Scientist: The target is a methyltransferase domain-containing protein from Rhodobacterales, with this sequence: MTGFNAFQYADPVAALREARRVTRPGGKVFIMTWGEPGSMEATALVAALKPLLPPPPANAAGPFYLSEQGKLQELAASAGLDPQEVFDVPLQWIYPDLATALRGLGSSGVAVKAAETSEQNALDAAHQAALAAFVQPDGSYRIGASFRVLMANAQA

The starting design is a 90-residue minibinder: GKKEPITIVLAPPGGNIVAAVRLDLPDEGEEESRSESVVYEDAFGVLIEVEADVTVTKDKVTLTPKIRYLESDDPDDPQIFEVEFPLDSN

How does it sit?

Colleague: Its first strand pairs with a target strand, making backbone hydrogen bonds to the target's K28, F30 and M32. Binder residues F81, V83 and F85 lie on a hydrophobic surface that includes the target's F30, M32, W34 and F147, while binder F44 and Y69 meet the target between S107 and K113. All structures and binding effects here are computed estimates that only experiments could confirm.

Scientist: The first step pairs two binder loop mutations, P12->M and S72->N. P12 grazes the target's T33, and S72 hydrogen-bonds to its S107. Do they make the association less stable?

Colleague: No, it is predicted to become more stable, and this becomes the baseline. N72 keeps the hydrogen bond and also packs against S107, while M12 finds no steady partner. The longer amide may fit better, but neither mutation can be credited separately.

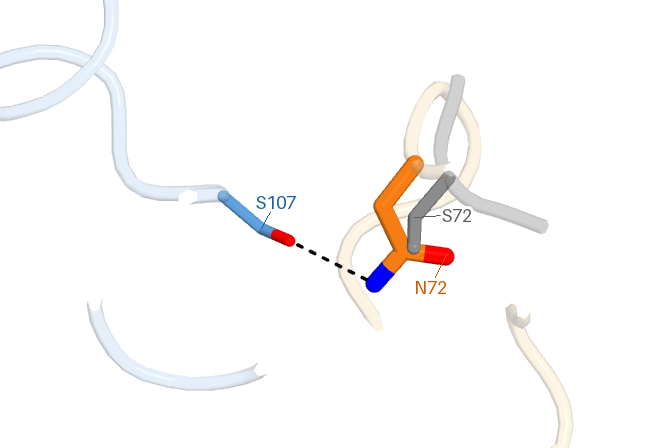
S72->N beside target S107, with the old side chain gray, the new one orange and target residues blue. In every panel, a dashed line is a polar contact in that particular model; the text counts only contacts that most of the models share.

Scientist: In the binder's first strand, P5 rests on the target's T23 and G27. Is P5->D worth it?

Colleague: Probably, yes. A gain in binding is predicted, so D5 joins the baseline. It keeps the backbone bond to target K28, packs on T23 and R24, and forms both a salt bridge with R24 and a hydrogen bond to its backbone. A short acidic side chain seems to fit this positively charged spot.

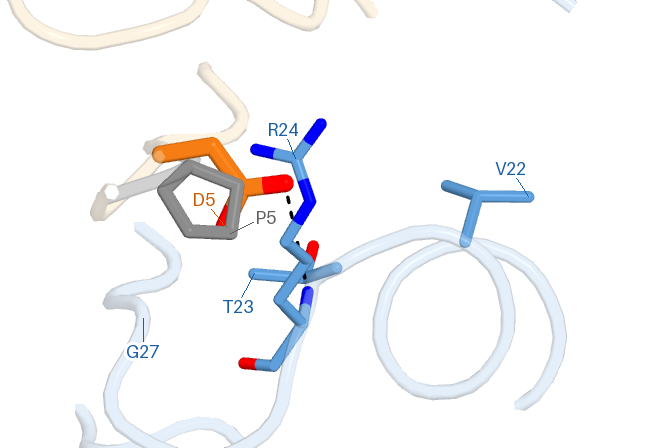
P5->D with target V22, T23, R24 and G27.

Scientist: Further along that strand, T7 hydrogen-bonds to the target's T23. True or false: T7->I makes a weaker binder.

Colleague: True, it is predicted to be weaker, so T7 stays. Isoleucine preserves the strand pairing and touches target A19, but has no hydroxyl for T23. The added packing apparently cannot repay the lost hydrogen bond.

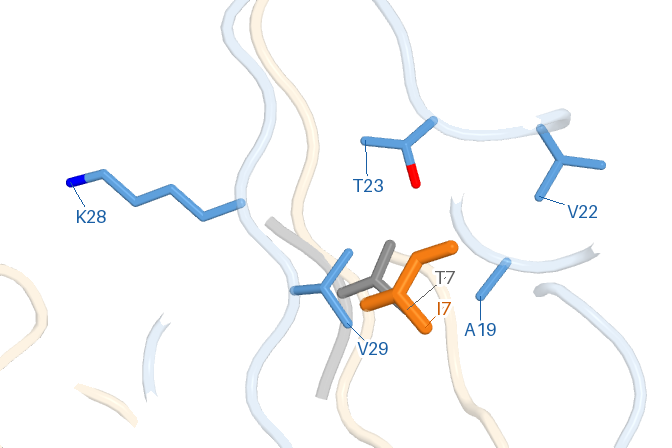
T7->I with target A19, V22, T23, K28 and V29.

Scientist: The binder's loop residue L87 lies against target F30. Could L87->I weaken the interaction?

Colleague: Unlikely; predicted binding stays similar, and the baseline keeps leucine. I87 only brushes the target's K28 and F30, which suggests that close packing here contributes little.

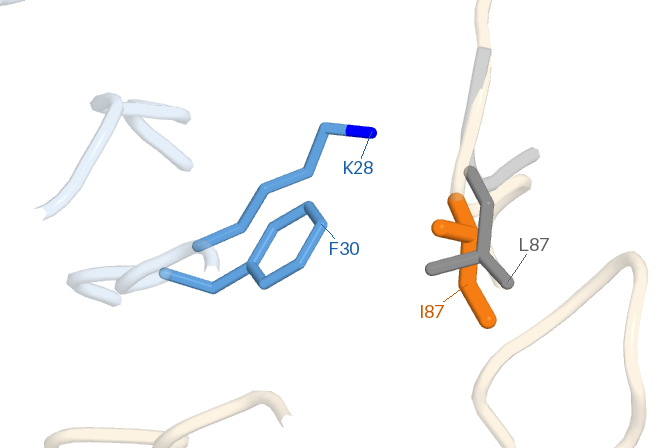
L87->I with target K28 and F30.

Scientist: F44, in another binder loop, packs against the target's G109, V110 and K113. Does F44->Y make a better binder?

Colleague: Yes, by prediction, and Y44 enters the baseline. The ring keeps target V110 and K113 and trades G109 for P54. Tyrosine may suit a partly exposed site, since it adds a polar tip while keeping aromatic packing. Elsewhere, binder M12 settles onto target W34 and F147, and binder P13 swaps its packing for a backbone hydrogen bond to W34, so the gain may not be purely local.

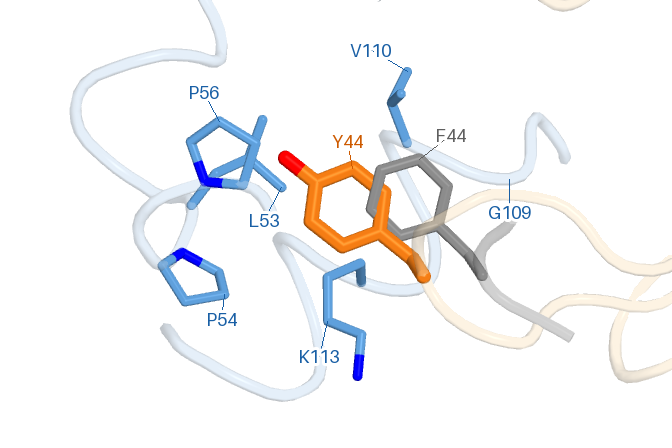
F44->Y with target L53, P54, P56, G109, V110 and K113.

Scientist: S35, in the binder's third strand, has no steady target contact. How would binding shift with S35->T?

Colleague: It is predicted to weaken, so serine stays. Threonine makes no steady contact either. Binder M12 and P13 lose their new interactions with the target, but nothing at position 35 explains why.

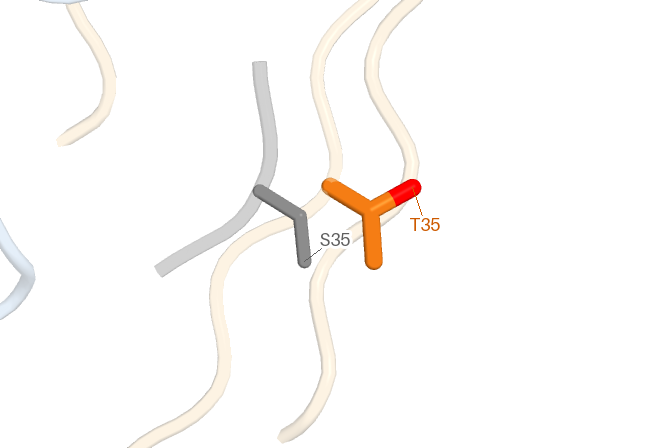
S35->T, with no target residue near enough to draw.

Scientist: L23, in the binder's second strand, also lacks a steady partner on the target. Does L23->V make the association less stable?

Colleague: Yes, the modelled association is less stable, and L23 is kept. Valine gains no steady contact, and the same M12 and P13 interactions disappear. A smaller side chain might disturb the binder's own packing, though that is a guess.

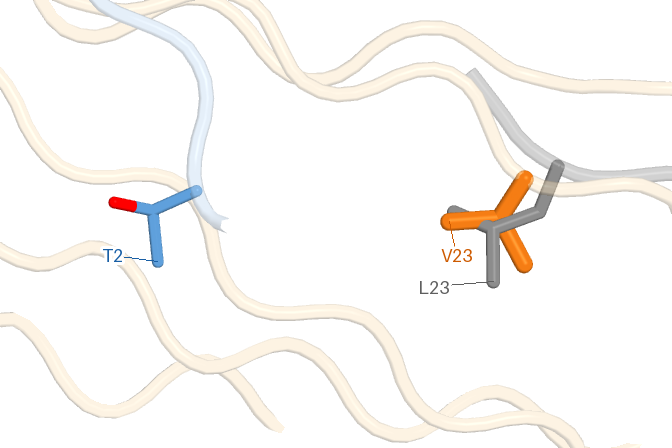
L23->V with target T2.

Scientist: F85, in the binder's sixth strand, covers the target's F30, F87 and V149. Is F85->I worthwhile?

Colleague: Probably not; binding is predicted to fall, so F85 remains. Isoleucine still touches target F30 and F87 but no longer reaches V149, and binder I8 loses F30. The broad aromatic ring probably fills this hydrophobic patch more completely.

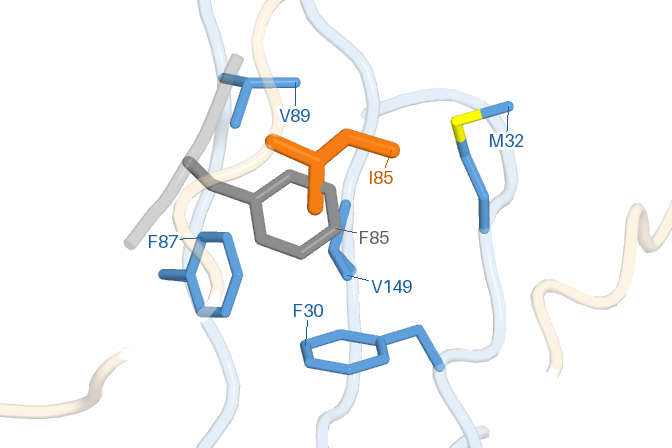
F85->I with target F30, M32, F87, V89 and V149.

Scientist: Binder D5 has its salt bridge and hydrogen bond to target R24. True or false: D5->W weakens binding.

Colleague: True, and the predicted loss is large, so D5 stays. Tryptophan lies on the target's V22, T23 and R24 but gives up both polar links, and binder D24 loses its own salt bridge to R24. Bulk seems a poor substitute for aspartate's compact polar fit.

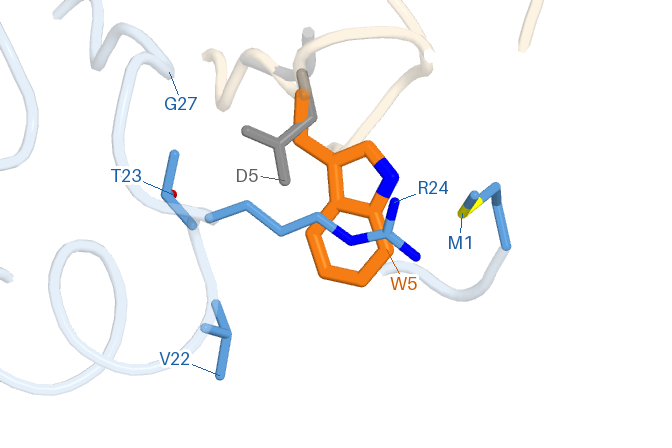
D5->W with target M1, V22, T23, R24 and G27.

Scientist: Just past the binder's first strand, A11 makes backbone hydrogen bonds to target M32 and T33. Could A11->I weaken the interaction?

Colleague: Yes, weakening is predicted, and alanine is retained. I11 keeps those bonds and adds packing on target I31 and L66. However, binder V9 loses I31, I8 loses F30 and M12 loses W34, so the larger side chain may be displacing its neighbours.

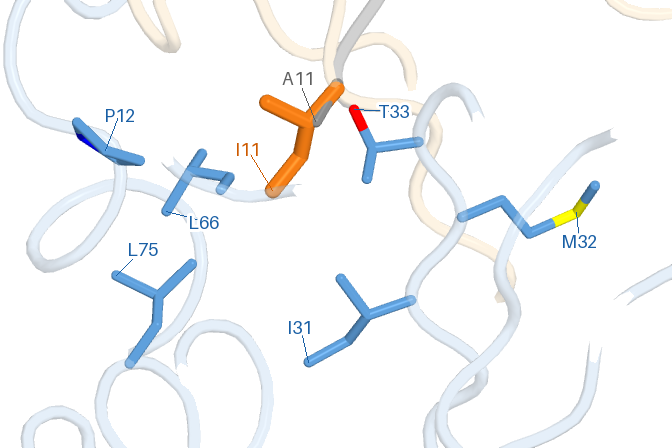
A11->I with target P12, I31, M32, T33, L66 and L75.

Scientist: In the baseline, the binder's strand residue L10 only skims target M32. Does L10->I make a better binder?

Colleague: No, a worse one in the prediction, so L10 stays. Isoleucine does pack on M32, but binder M12 leaves target W34 and F147, and P13 loses its hydrogen bond. Branching near the backbone may shift the loop that follows.

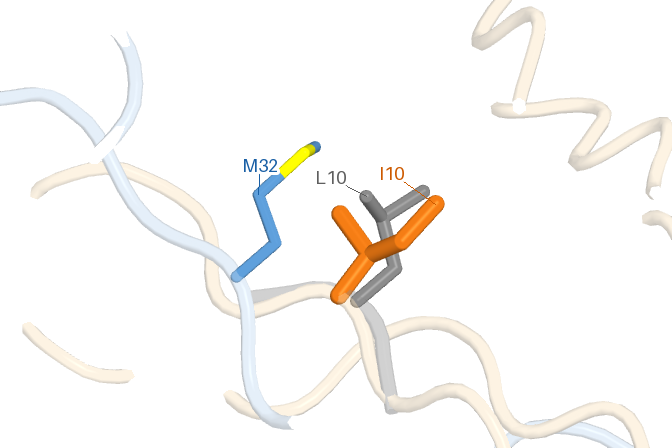
L10->I with target M32.

Scientist: This step combines G15->L and A43->F, both in binder loops. G15 lightly touches target G62, P63 and L66, and A43 sits on target P57. How would binding shift?

Colleague: It is expected to weaken, and neither mutation is kept. F43 reaches both P56 and P57 on the target, while L15 has no steady contact and binder I17 loses target L16. The loop may need glycine's flexibility, but either mutation could be responsible.

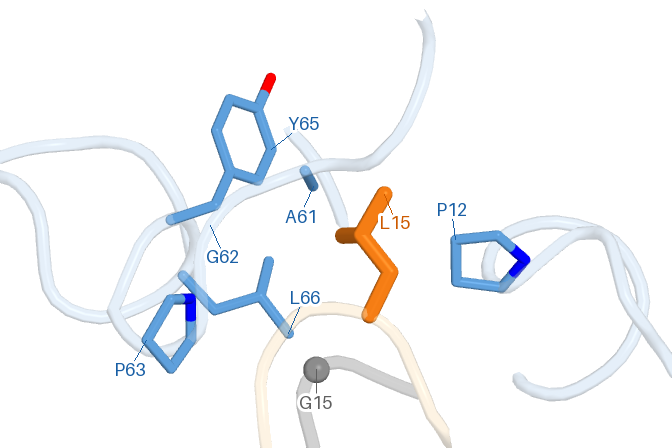
G15->L with target P12, A61, G62, P63, Y65 and L66.

Scientist: Binder P13 hydrogen-bonds through its backbone to target W34. Does P13->A make the association less stable?

Colleague: Yes, predicted stability drops, so proline stays. A13 has no steady target contact. Alanine offers the same backbone carbonyl, so proline's rigidity is probably what holds the loop against the target.

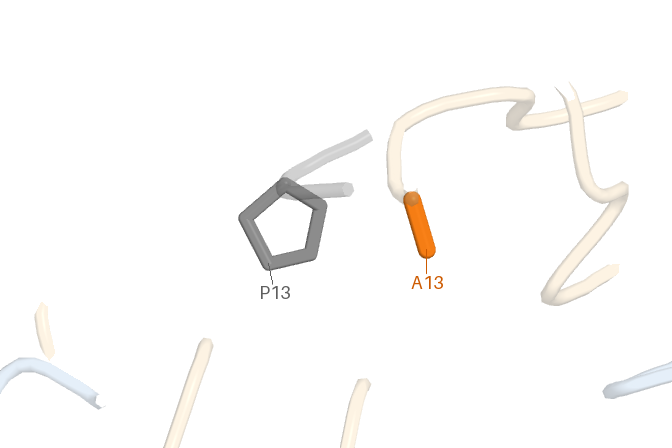
P13->A, with the old binder overlaid on the new pose and no target residue near enough to draw.

Scientist: What about G15->L with S35->T? Binder G15 grazes the target's G62, P63 and L66, and S35 has no steady partner. Is that pair worth it?

Colleague: Probably not; the prediction is weaker binding, and the baseline stands. Neither new residue holds a target contact, and binder P13 moves from target W34 to Y65 and L66. S35->T is unfavorable by itself, so leucine's share remains unclear.

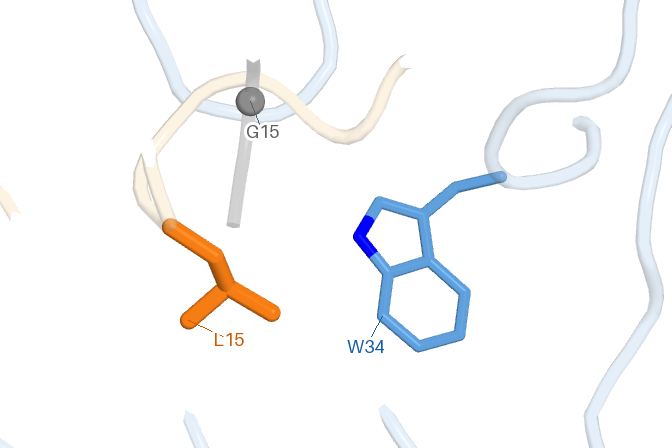
G15->L with target W34, the old binder overlaid on the new pose.

Scientist: E36, in the binder's third strand, just brushes target F4 and N5. True or false: E36->D makes a weaker binder.

Colleague: False; computed binding barely shifts, and E36 stays. Aspartate merely grazes target T2 and F4. With the charge preserved and so little contact, length seems unimportant here.

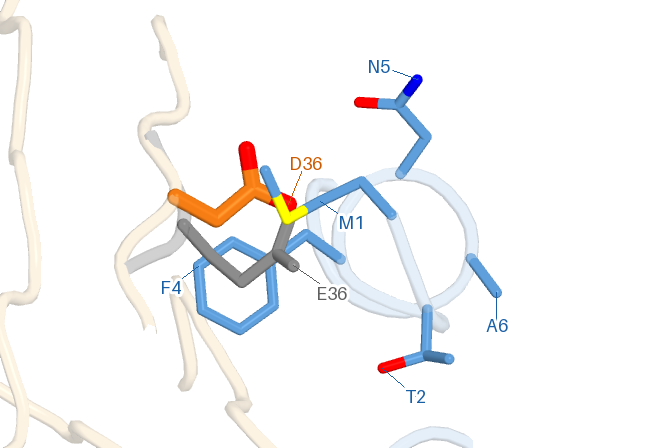
E36->D with target M1, T2, F4, N5 and A6.

Scientist: Back at binder D5, which packs on target T23 and bonds to R24, could D5->E weaken the interaction?

Colleague: Yes, a large weakening is predicted, so aspartate stays. Glutamate makes the same contacts, salt bridge included, so those don't explain the drop. Binder M12 and P13 lose their baseline interactions, but that also happens with smaller losses. Perhaps the extra methylene makes the geometry less favorable; charge alone appears insufficient.

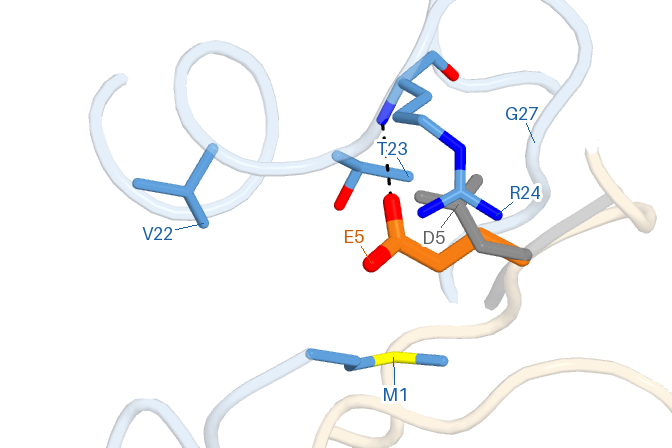
D5->E with target M1, V22, T23, R24 and G27.

Scientist: Now take T7->I with V83->P. Binder T7 bonds to target T23, and V83, in the sixth strand, packs on target M32, V89 and F147. Does the pair make a better binder?

Colleague: No, it is predicted to be far worse, and both are discarded. I7 again trades the T23 bond for contact with A19, and P83 loses V89. Since T7->I alone costs less, proline probably adds damage: it lacks the backbone NH that strands use for pairing.

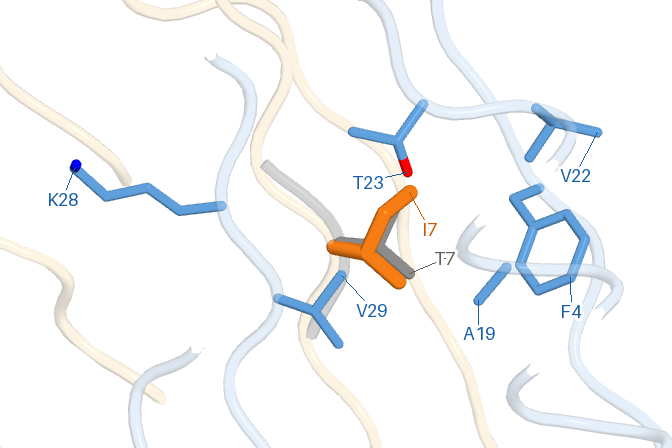
T7->I with target F4, A19, V22, T23, K28 and V29.

Scientist: How would binding shift if D5->P replaced the binder's aspartate, with its links to target R24, by the original proline?

Colleague: It is predicted to weaken, so D5 is kept. Proline returns to target T23 and G27 without the R24 bonds. It costs less than glutamate or tryptophan, which suggests that compactness matters here as well as charge.

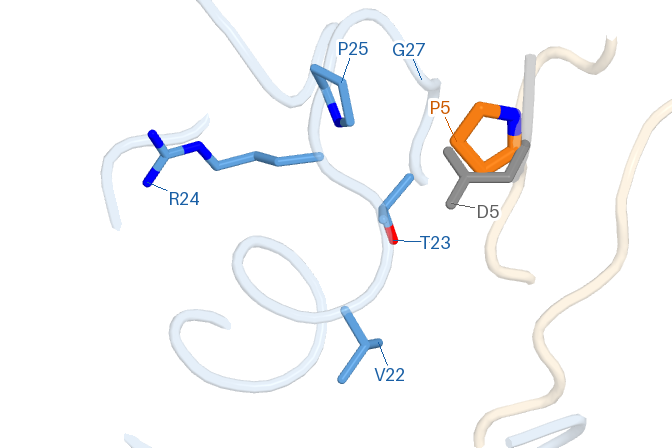
D5->P with target V22, T23, R24, P25 and G27.

Scientist: Which design comes out best overall?

Colleague: The one carrying P5->D, P12->M, F44->Y and S72->N. Its predicted binding is far better than the starting design's, and its interface is modelled with confidence. Its sequence is: GKKEDITIVLAMPGGNIVAAVRLDLPDEGEEESRSESVVYEDAYGVLIEVEADVTVTKDKVTLTPKIRYLENDDPDDPQIFEVEFPLDSN

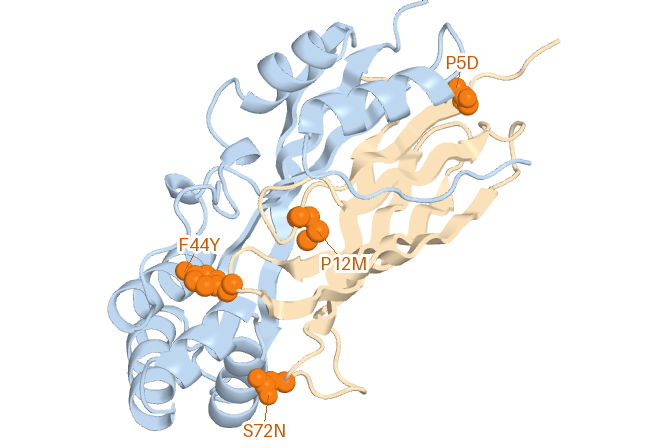
The final complex, with the target pale blue, the binder pale orange and side chains that differ from the start as orange spheres.

Scientist: So what does this target want from a binder?

Colleague: The predictions favor a strand paired with the target's K28, F30 and M32, with aspartate at binder position 5 facing target R24 and threonine at 7 bonding to target T23. After that strand, they favor a small residue at 11 and proline at 13. Binder M12 packs on target W34 and F147, though its contacts come and go, and its benefit is never separated from that of N72, which has no steady contact in the final model.

The target's hydrophobic face is covered by binder F81, V83 and F85, with the ring preferred to isoleucine at 85. Tyrosine is favored at binder position 44, against target P54, V110 and K113, while positions 36 and 87 tolerate the conservative swaps tried.

The predictions argue against glutamate or tryptophan at binder position 5, isoleucine at 7, 10 or 11, and probably proline at 83. They also call for caution at positions like 23 and 35, where a mild mutation can lower predicted binding without any steady contact with the target.